Biochemist: This site on a Sulfolobaceae dehydrogenase is mostly helical, with greasy side chains lying among charged and polar ones. How does an antibody Fv cover the former while satisfying the latter?

The target: MSSNLDPVQIAKMPFTERNDAIMHAFNLLLNLDDKSKLEAFKGLLTALGTKAKDEEYINWCDSTLRVLSMYPDDVIKAVLSLRMKAVSELPKELQEKDQKMVTQVLNGLDPSIKEKILKEMKS

The starting Fv: VH: QVQLQQSGPRLVRPSQTLSLTCAISGDSVTSIPSEWSWIRQSPSRGLEWLGRTYFRYVWFNDYAVSVKSRITVNPDTSRNQFTLQLNSVTPEDTALYYCARVSVIFAENIIRYFDYWGQGTLVTVSS VL: QSALTQPASVSGSPGQSITISCTGTSSNIGANNNVNWYQQHPDKAPKVLLYEVSKRPSGVSSRFSGSKSGNTASLTISGLQAEDQADYHCSSFVGGKEWVFGGGTKLTVL

The two are predicted to dock like this:
């Protein structure tokens, strides 16, 4: 189930198709236990960091944050915490790339979505 | 090896601003999930946390209620340091000031503790 | 007015066990597992002894142990040694945003 997700292929899709694919993938991902979610995040971020163009990485992050913002606050917080854990377990170069890409996404994100996400990033 | 090196004046007059700097080596002020704090110590109040700054793709701050109207903690990414500014000081602000890193570990619960401390700066507020 | 209450001083003889208490509320101790202990020798910065109530970082002797019951956390030092003479501070991280400390305990080894 989790091995079917190809984030680089999804990141290349047009906006509406990409968001739909990510919404479906998110519903599947959230049914996994935390260990499986962590490994899925690490695999996705590694694929994006090593195989995607910067624009594709940014598009993936933009769409995942938009989809995530539709969930209850506690789900947003849990997903963001687990994503940060996954990033912390990646090689340093991939951590630095993720920081650059996600910062750029947040700067351009719709203000209402950004507010919801930032609220739950505050620890 | 992470090291925190403090600098700043040791004597400040009442009503002025206390400014201290904490330079970081062996880690980055933008490191996720690390957090960066100022703590002071006096005989009458013991250890007292003042505030923190931390990077989670944007910068966040939290300040102790007792000082929140007077305090600013700022990162300086180009110099890999963070600063304390405490405005309108009084003799009650006389203390030994420390900067410290918080280690954050994502486990079943989020674990936090101060794992590296600066050397301390004794700041006297006196006319 | 410290948020966490510790005894001002405790004393013991070499080889004895001693316990230092840290009492707070449900929110900062009782229902909160972000409870830490720090050791501070004269003219030195504090050093973490225990985190998450009872866990030891690498390099901290197993003579230091921690527990929590109700709204009181406890640091126990077994086999007391002269080098244990120091100040001891408890802390907790409250509400996802702020740190609180106890008033500190001076341990004297007689």

Structural biologist: Every structure and outcome here is predicted, with no binding ever measured. HC and LC mark the antibody's heavy and light chains, and numbering runs sequentially along each chain.

Biochemist: The first trial is HC R56L, replacing an arginine that rests against target M84. What happens?

Structural biologist: It ranks far worse than the start. The variant has no reliably predicted pose, so there are no contacts to explain why.

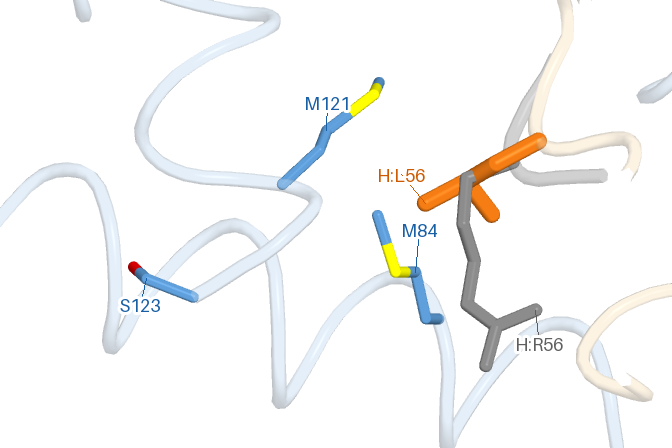
HC R56L near target M84, M121 and S123, with the old side chain gray, the new one orange and target residues blue. These views use one predicted model apiece and draw its polar contacts as dashes; the description keeps to bonds found in a majority of the models.

Biochemist: What about HC P33H? The proline has no consistent target contact.

Structural biologist: That ranks better and becomes the best design so far. The histidine lies against target S88, as HC I32 now does. HC Y57 gains target M84, and HC N61 gains a backbone hydrogen bond to target K122. Meanwhile HC I32 leaves target Q99, and HC E35 loses its bond to target S123. Both the added contact and a loop freed from proline may contribute.

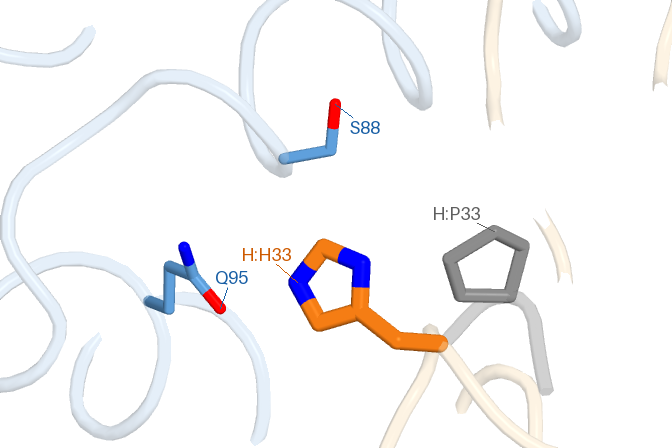
HC P33H with target S88 and Q95.

Biochemist: HC I32 now touches target M84, V87 and S88. How does HC I32P fare?

Structural biologist: It ranks far worse, and the antibody cannot be placed with confidence. Proline may distort the loop as well as removing the isoleucine's packing.

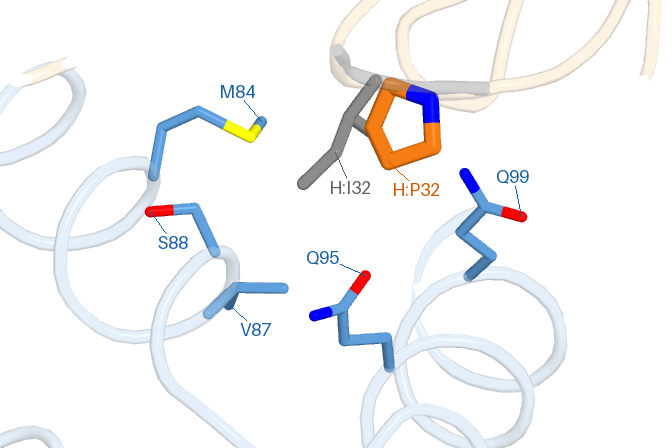
HC I32P laid onto the earlier design's pose, near target M84, V87 and S88.

Biochemist: Suppose HC R56L is made with HC H33 present, the arginine still touching target M84.

Structural biologist: This time it ranks better and is kept. Leucine contacts target M84 and M121, plausibly suiting these nonpolar methionines. That comes despite lost hydrogen bonds from HC Y54 to target S123 and HC N61 to target K122, and HC R52 bringing a like charge near that lysine. The mutation's effect evidently depends on HC position 33.

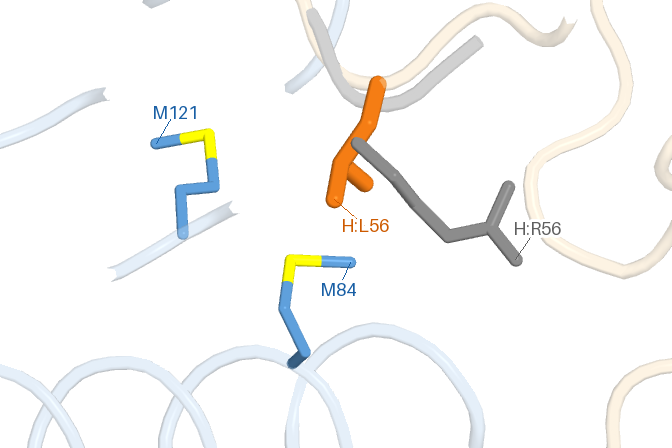
HC R56L beside target M84 and M121.

Biochemist: And HC F106Y, where the ring meets target M84, K85 and S88?

Structural biologist: The design ranks better, so the tyrosine carries forward. It keeps those contacts and makes a backbone hydrogen bond to target K85. The starting design has that bond too, so the gain may reflect how the loop sits more than any bond from the hydroxyl.

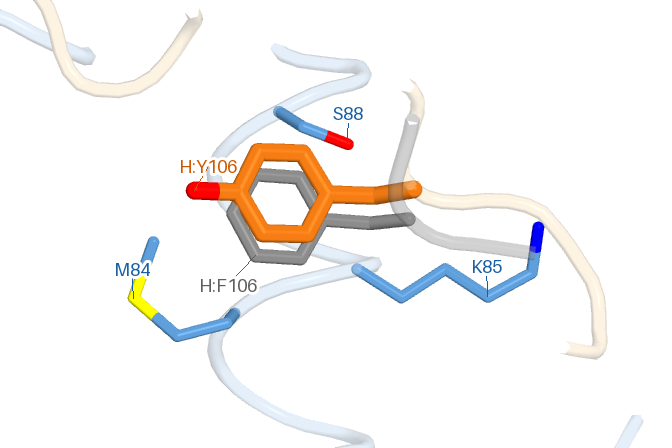
HC F106Y with target M84, K85 and S88.

Biochemist: HC F55 leans on target Q99. What does HC F55Q do?

Structural biologist: It ranks far worse. Glutamine hydrogen-bonds to target Q99, but that seems a poor substitute for a broad aromatic face.

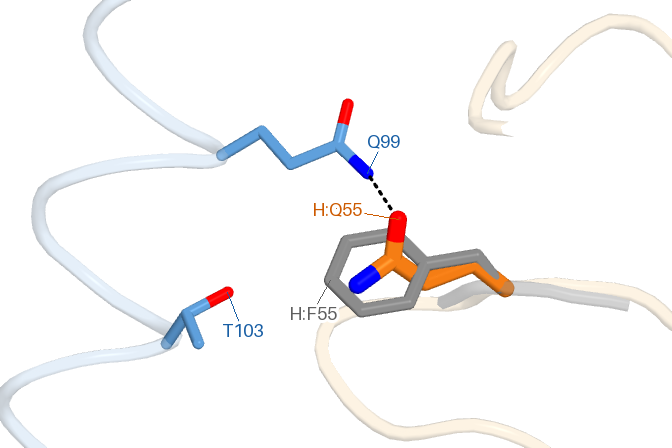
HC F55Q near target Q99 and T103.

Biochemist: How about HC A107D? The alanine only grazes target K85.

Structural biologist: The ranking hardly moves, and alanine stays. Aspartate forms a salt bridge with that lysine, while HC I32 loses target S88. The bridge may barely repay the cost of taking water from both charges.

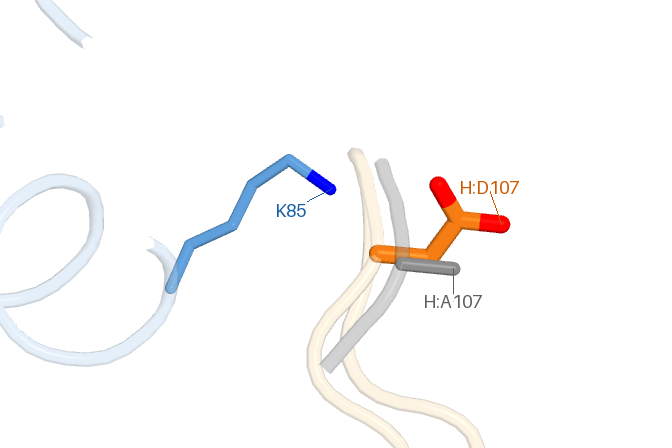
HC A107D with target K85.

Biochemist: What if HC F55P replaces the ring lying on target Q99?

Structural biologist: That ranks far worse. Proline scarcely reaches the glutamine, although HC F60 gains contact with target M121. Losing the ring is again the likely cost.

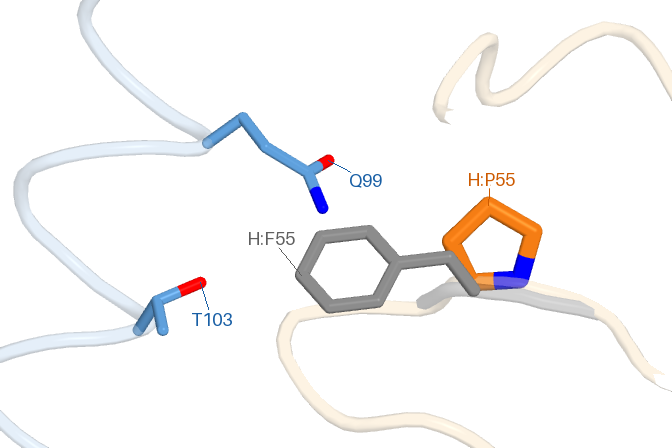
HC F55P near target Q99 and T103.

Biochemist: LC N28D changes a residue with no regular target contact. Does it matter?

Structural biologist: It ranks about level and is not kept. Aspartate finds no steady partner either, probably being too far away.

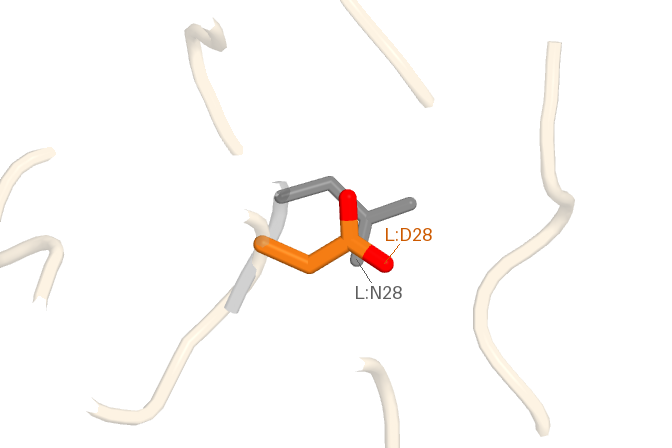
LC N28D, with no target residue close enough to draw.

Biochemist: In the best design so far, HC H33 touches target S88 and hydrogen-bonds to target Q95. What comes of HC H33T?

Structural biologist: It ranks worse. Threonine only brushes target S88 and K92, though HC I32 picks up target V87 and Q99. Histidine's reach and hydrogen bond seem to matter beyond simply displacing proline.

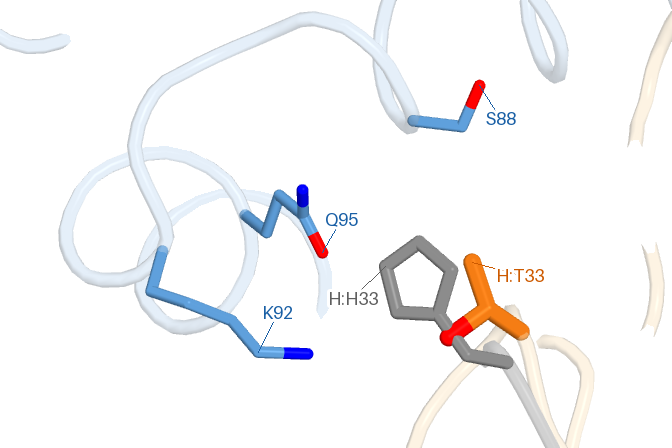
HC H33T with target S88, K92 and Q95.

Biochemist: HC Y57 contacts target M84, D98, Q99, V102, L106 and M121. It hydrogen-bonds to target R83 and D98, with a backbone bond to target T103. What about HC Y57R?

Structural biologist: The variant ranks far worse, with no dependable pose. Arginine probably cannot match a ring that fits nonpolar surroundings while offering a hydroxyl, and target R83 may repel it.

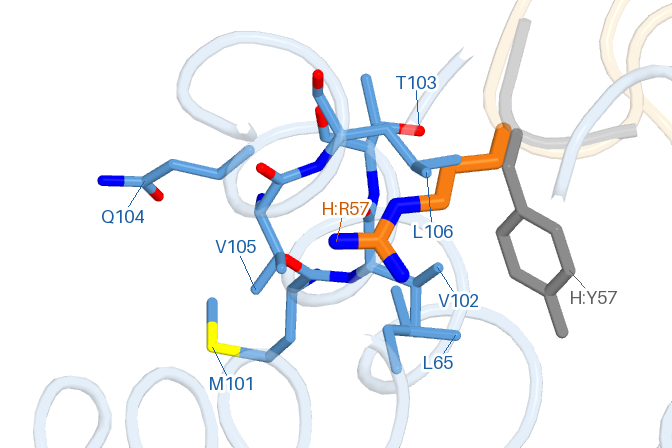
HC Y57R laid onto the earlier design's pose, near target V102, T103 and L106.

Biochemist: And LC G96L, at a glycine that just skims target S123?

Structural biologist: There is no real change in rank, so glycine remains. Leucine does settle against the serine, but covering a small polar residue at the chain's end probably offers little.

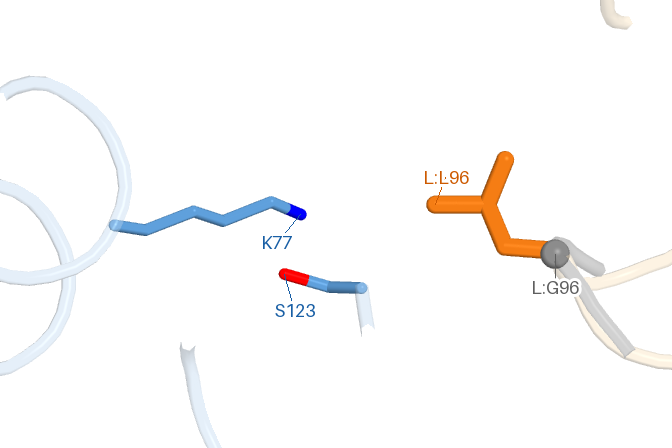
LC G96L with target K77 and S123.

Biochemist: HC T30 makes a backbone hydrogen bond to target Q99. How does HC T30Y compare?

Structural biologist: It ranks worse. The bond survives, so the contacts leave the drop unexplained.

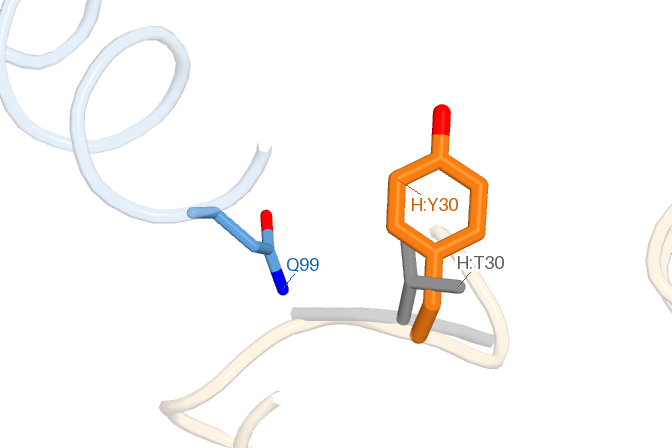
HC T30Y beside target Q99.

Biochemist: What of LC F93L, where the phenylalanine has no lasting target contact?

Structural biologist: It ranks much the same and is set aside. Leucine makes no steady contact either, suggesting a peripheral position, though HC I32 loses target S88.

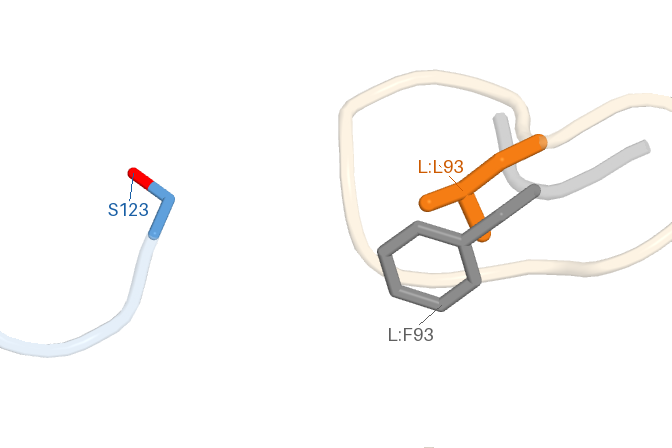
LC F93L with target S123.

Biochemist: HC L56E swaps the leucine against target M84 and M121 for an acid. What follows?

Structural biologist: The two rank about equally, and leucine stays. Glutamate touches both methionines, HC F60 gains target M121, and HC D62 loses its salt bridge to target K122. Glutamate's methylenes may supply enough packing, so the position need not be strictly hydrophobic.

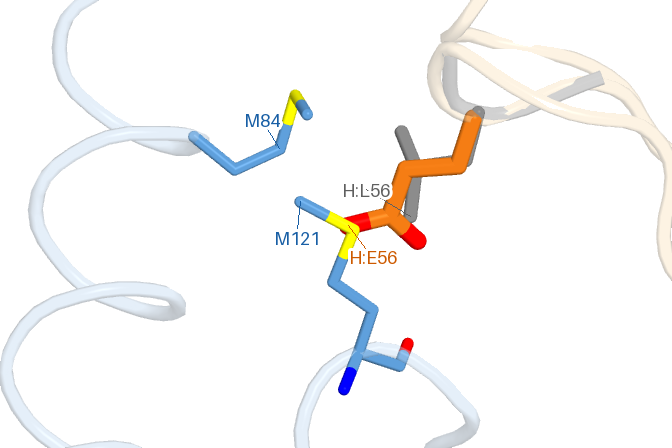
HC L56E beside target M84 and M121.

Biochemist: And HC E108D? That glutamate has no stable partner on the target.

Structural biologist: The rank is essentially unchanged, so it is not adopted. Aspartate forms a salt bridge with target K85, but HC Y106 loses its backbone bond to that lysine and HC I32 loses target S88. These changes may cancel.

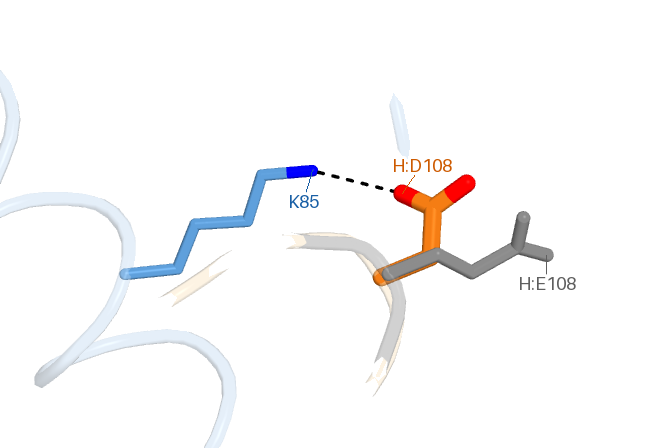
HC E108D with target K85.

Biochemist: How does HC F55N do, in place of the ring against target Q99?

Structural biologist: It ranks far worse. Asparagine hydrogen-bonds to that glutamine, but HC Y57 loses its bond to target R83 and its packing against target D98, and HC I32 loses target S88. All three replacements suggest that the ring helps seat this loop.

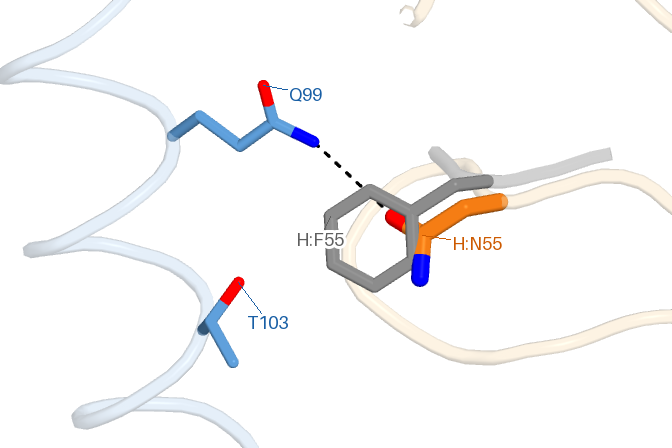
HC F55N near target Q99 and T103.

Biochemist: Which design is best overall?

Structural biologist: HC P33H/R56L/F106Y, which ranks far better than the start and has a confidently predicted interface.

Its sequence: VH: QVQLQQSGPRLVRPSQTLSLTCAISGDSVTSIHSEWSWIRQSPSRGLEWLGRTYFLYVWFNDYAVSVKSRITVNPDTSRNQFTLQLNSVTPEDTALYYCARVSVIYAENIIRYFDYWGQGTLVTVSS VL: QSALTQPASVSGSPGQSITISCTGTSSNIGANNNVNWYQQHPDKAPKVLLYEVSKRPSGVSSRFSGSKSGNTASLTISGLQAEDQADYHCSSFVGGKEWVFGGGTKLTVL

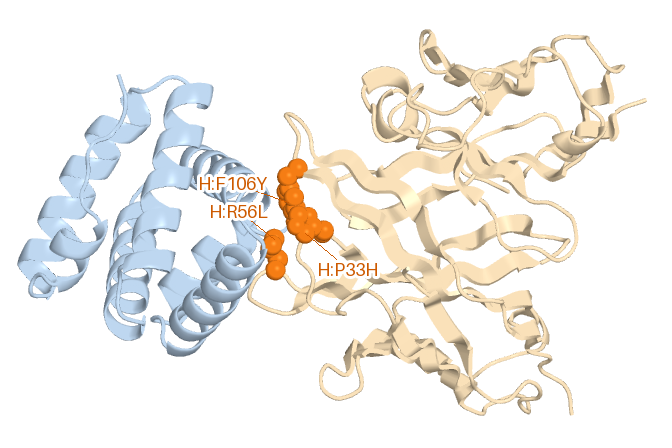
The whole final complex, with the target pale blue, the binder pale orange and side chains that differ from the start as orange spheres.

Biochemist: So what does this target want from a binder?

Structural biologist: The predictions favor heavy-chain rings: tyrosine at HC 57 to combine packing with hydrogen bonds, phenylalanine at HC 55 against target Q99, histidine at HC 33 reaching target S88 and Q95, and tyrosine at HC 106 over target M84 and K85. They also favor isoleucine at HC 32 and, with HC H33 present, a side chain at HC 56 that touches both target methionines, as leucine and glutamate do.

They disfavor proline at HC 32 or 55, amides at HC 55, arginine at HC 57, threonine at HC 33 and tyrosine at HC 30. Extra salt bridges to target K85 and the light-chain mutations tried bring no clear predicted gain, so preserving the rings' fit comes before adding polar contacts.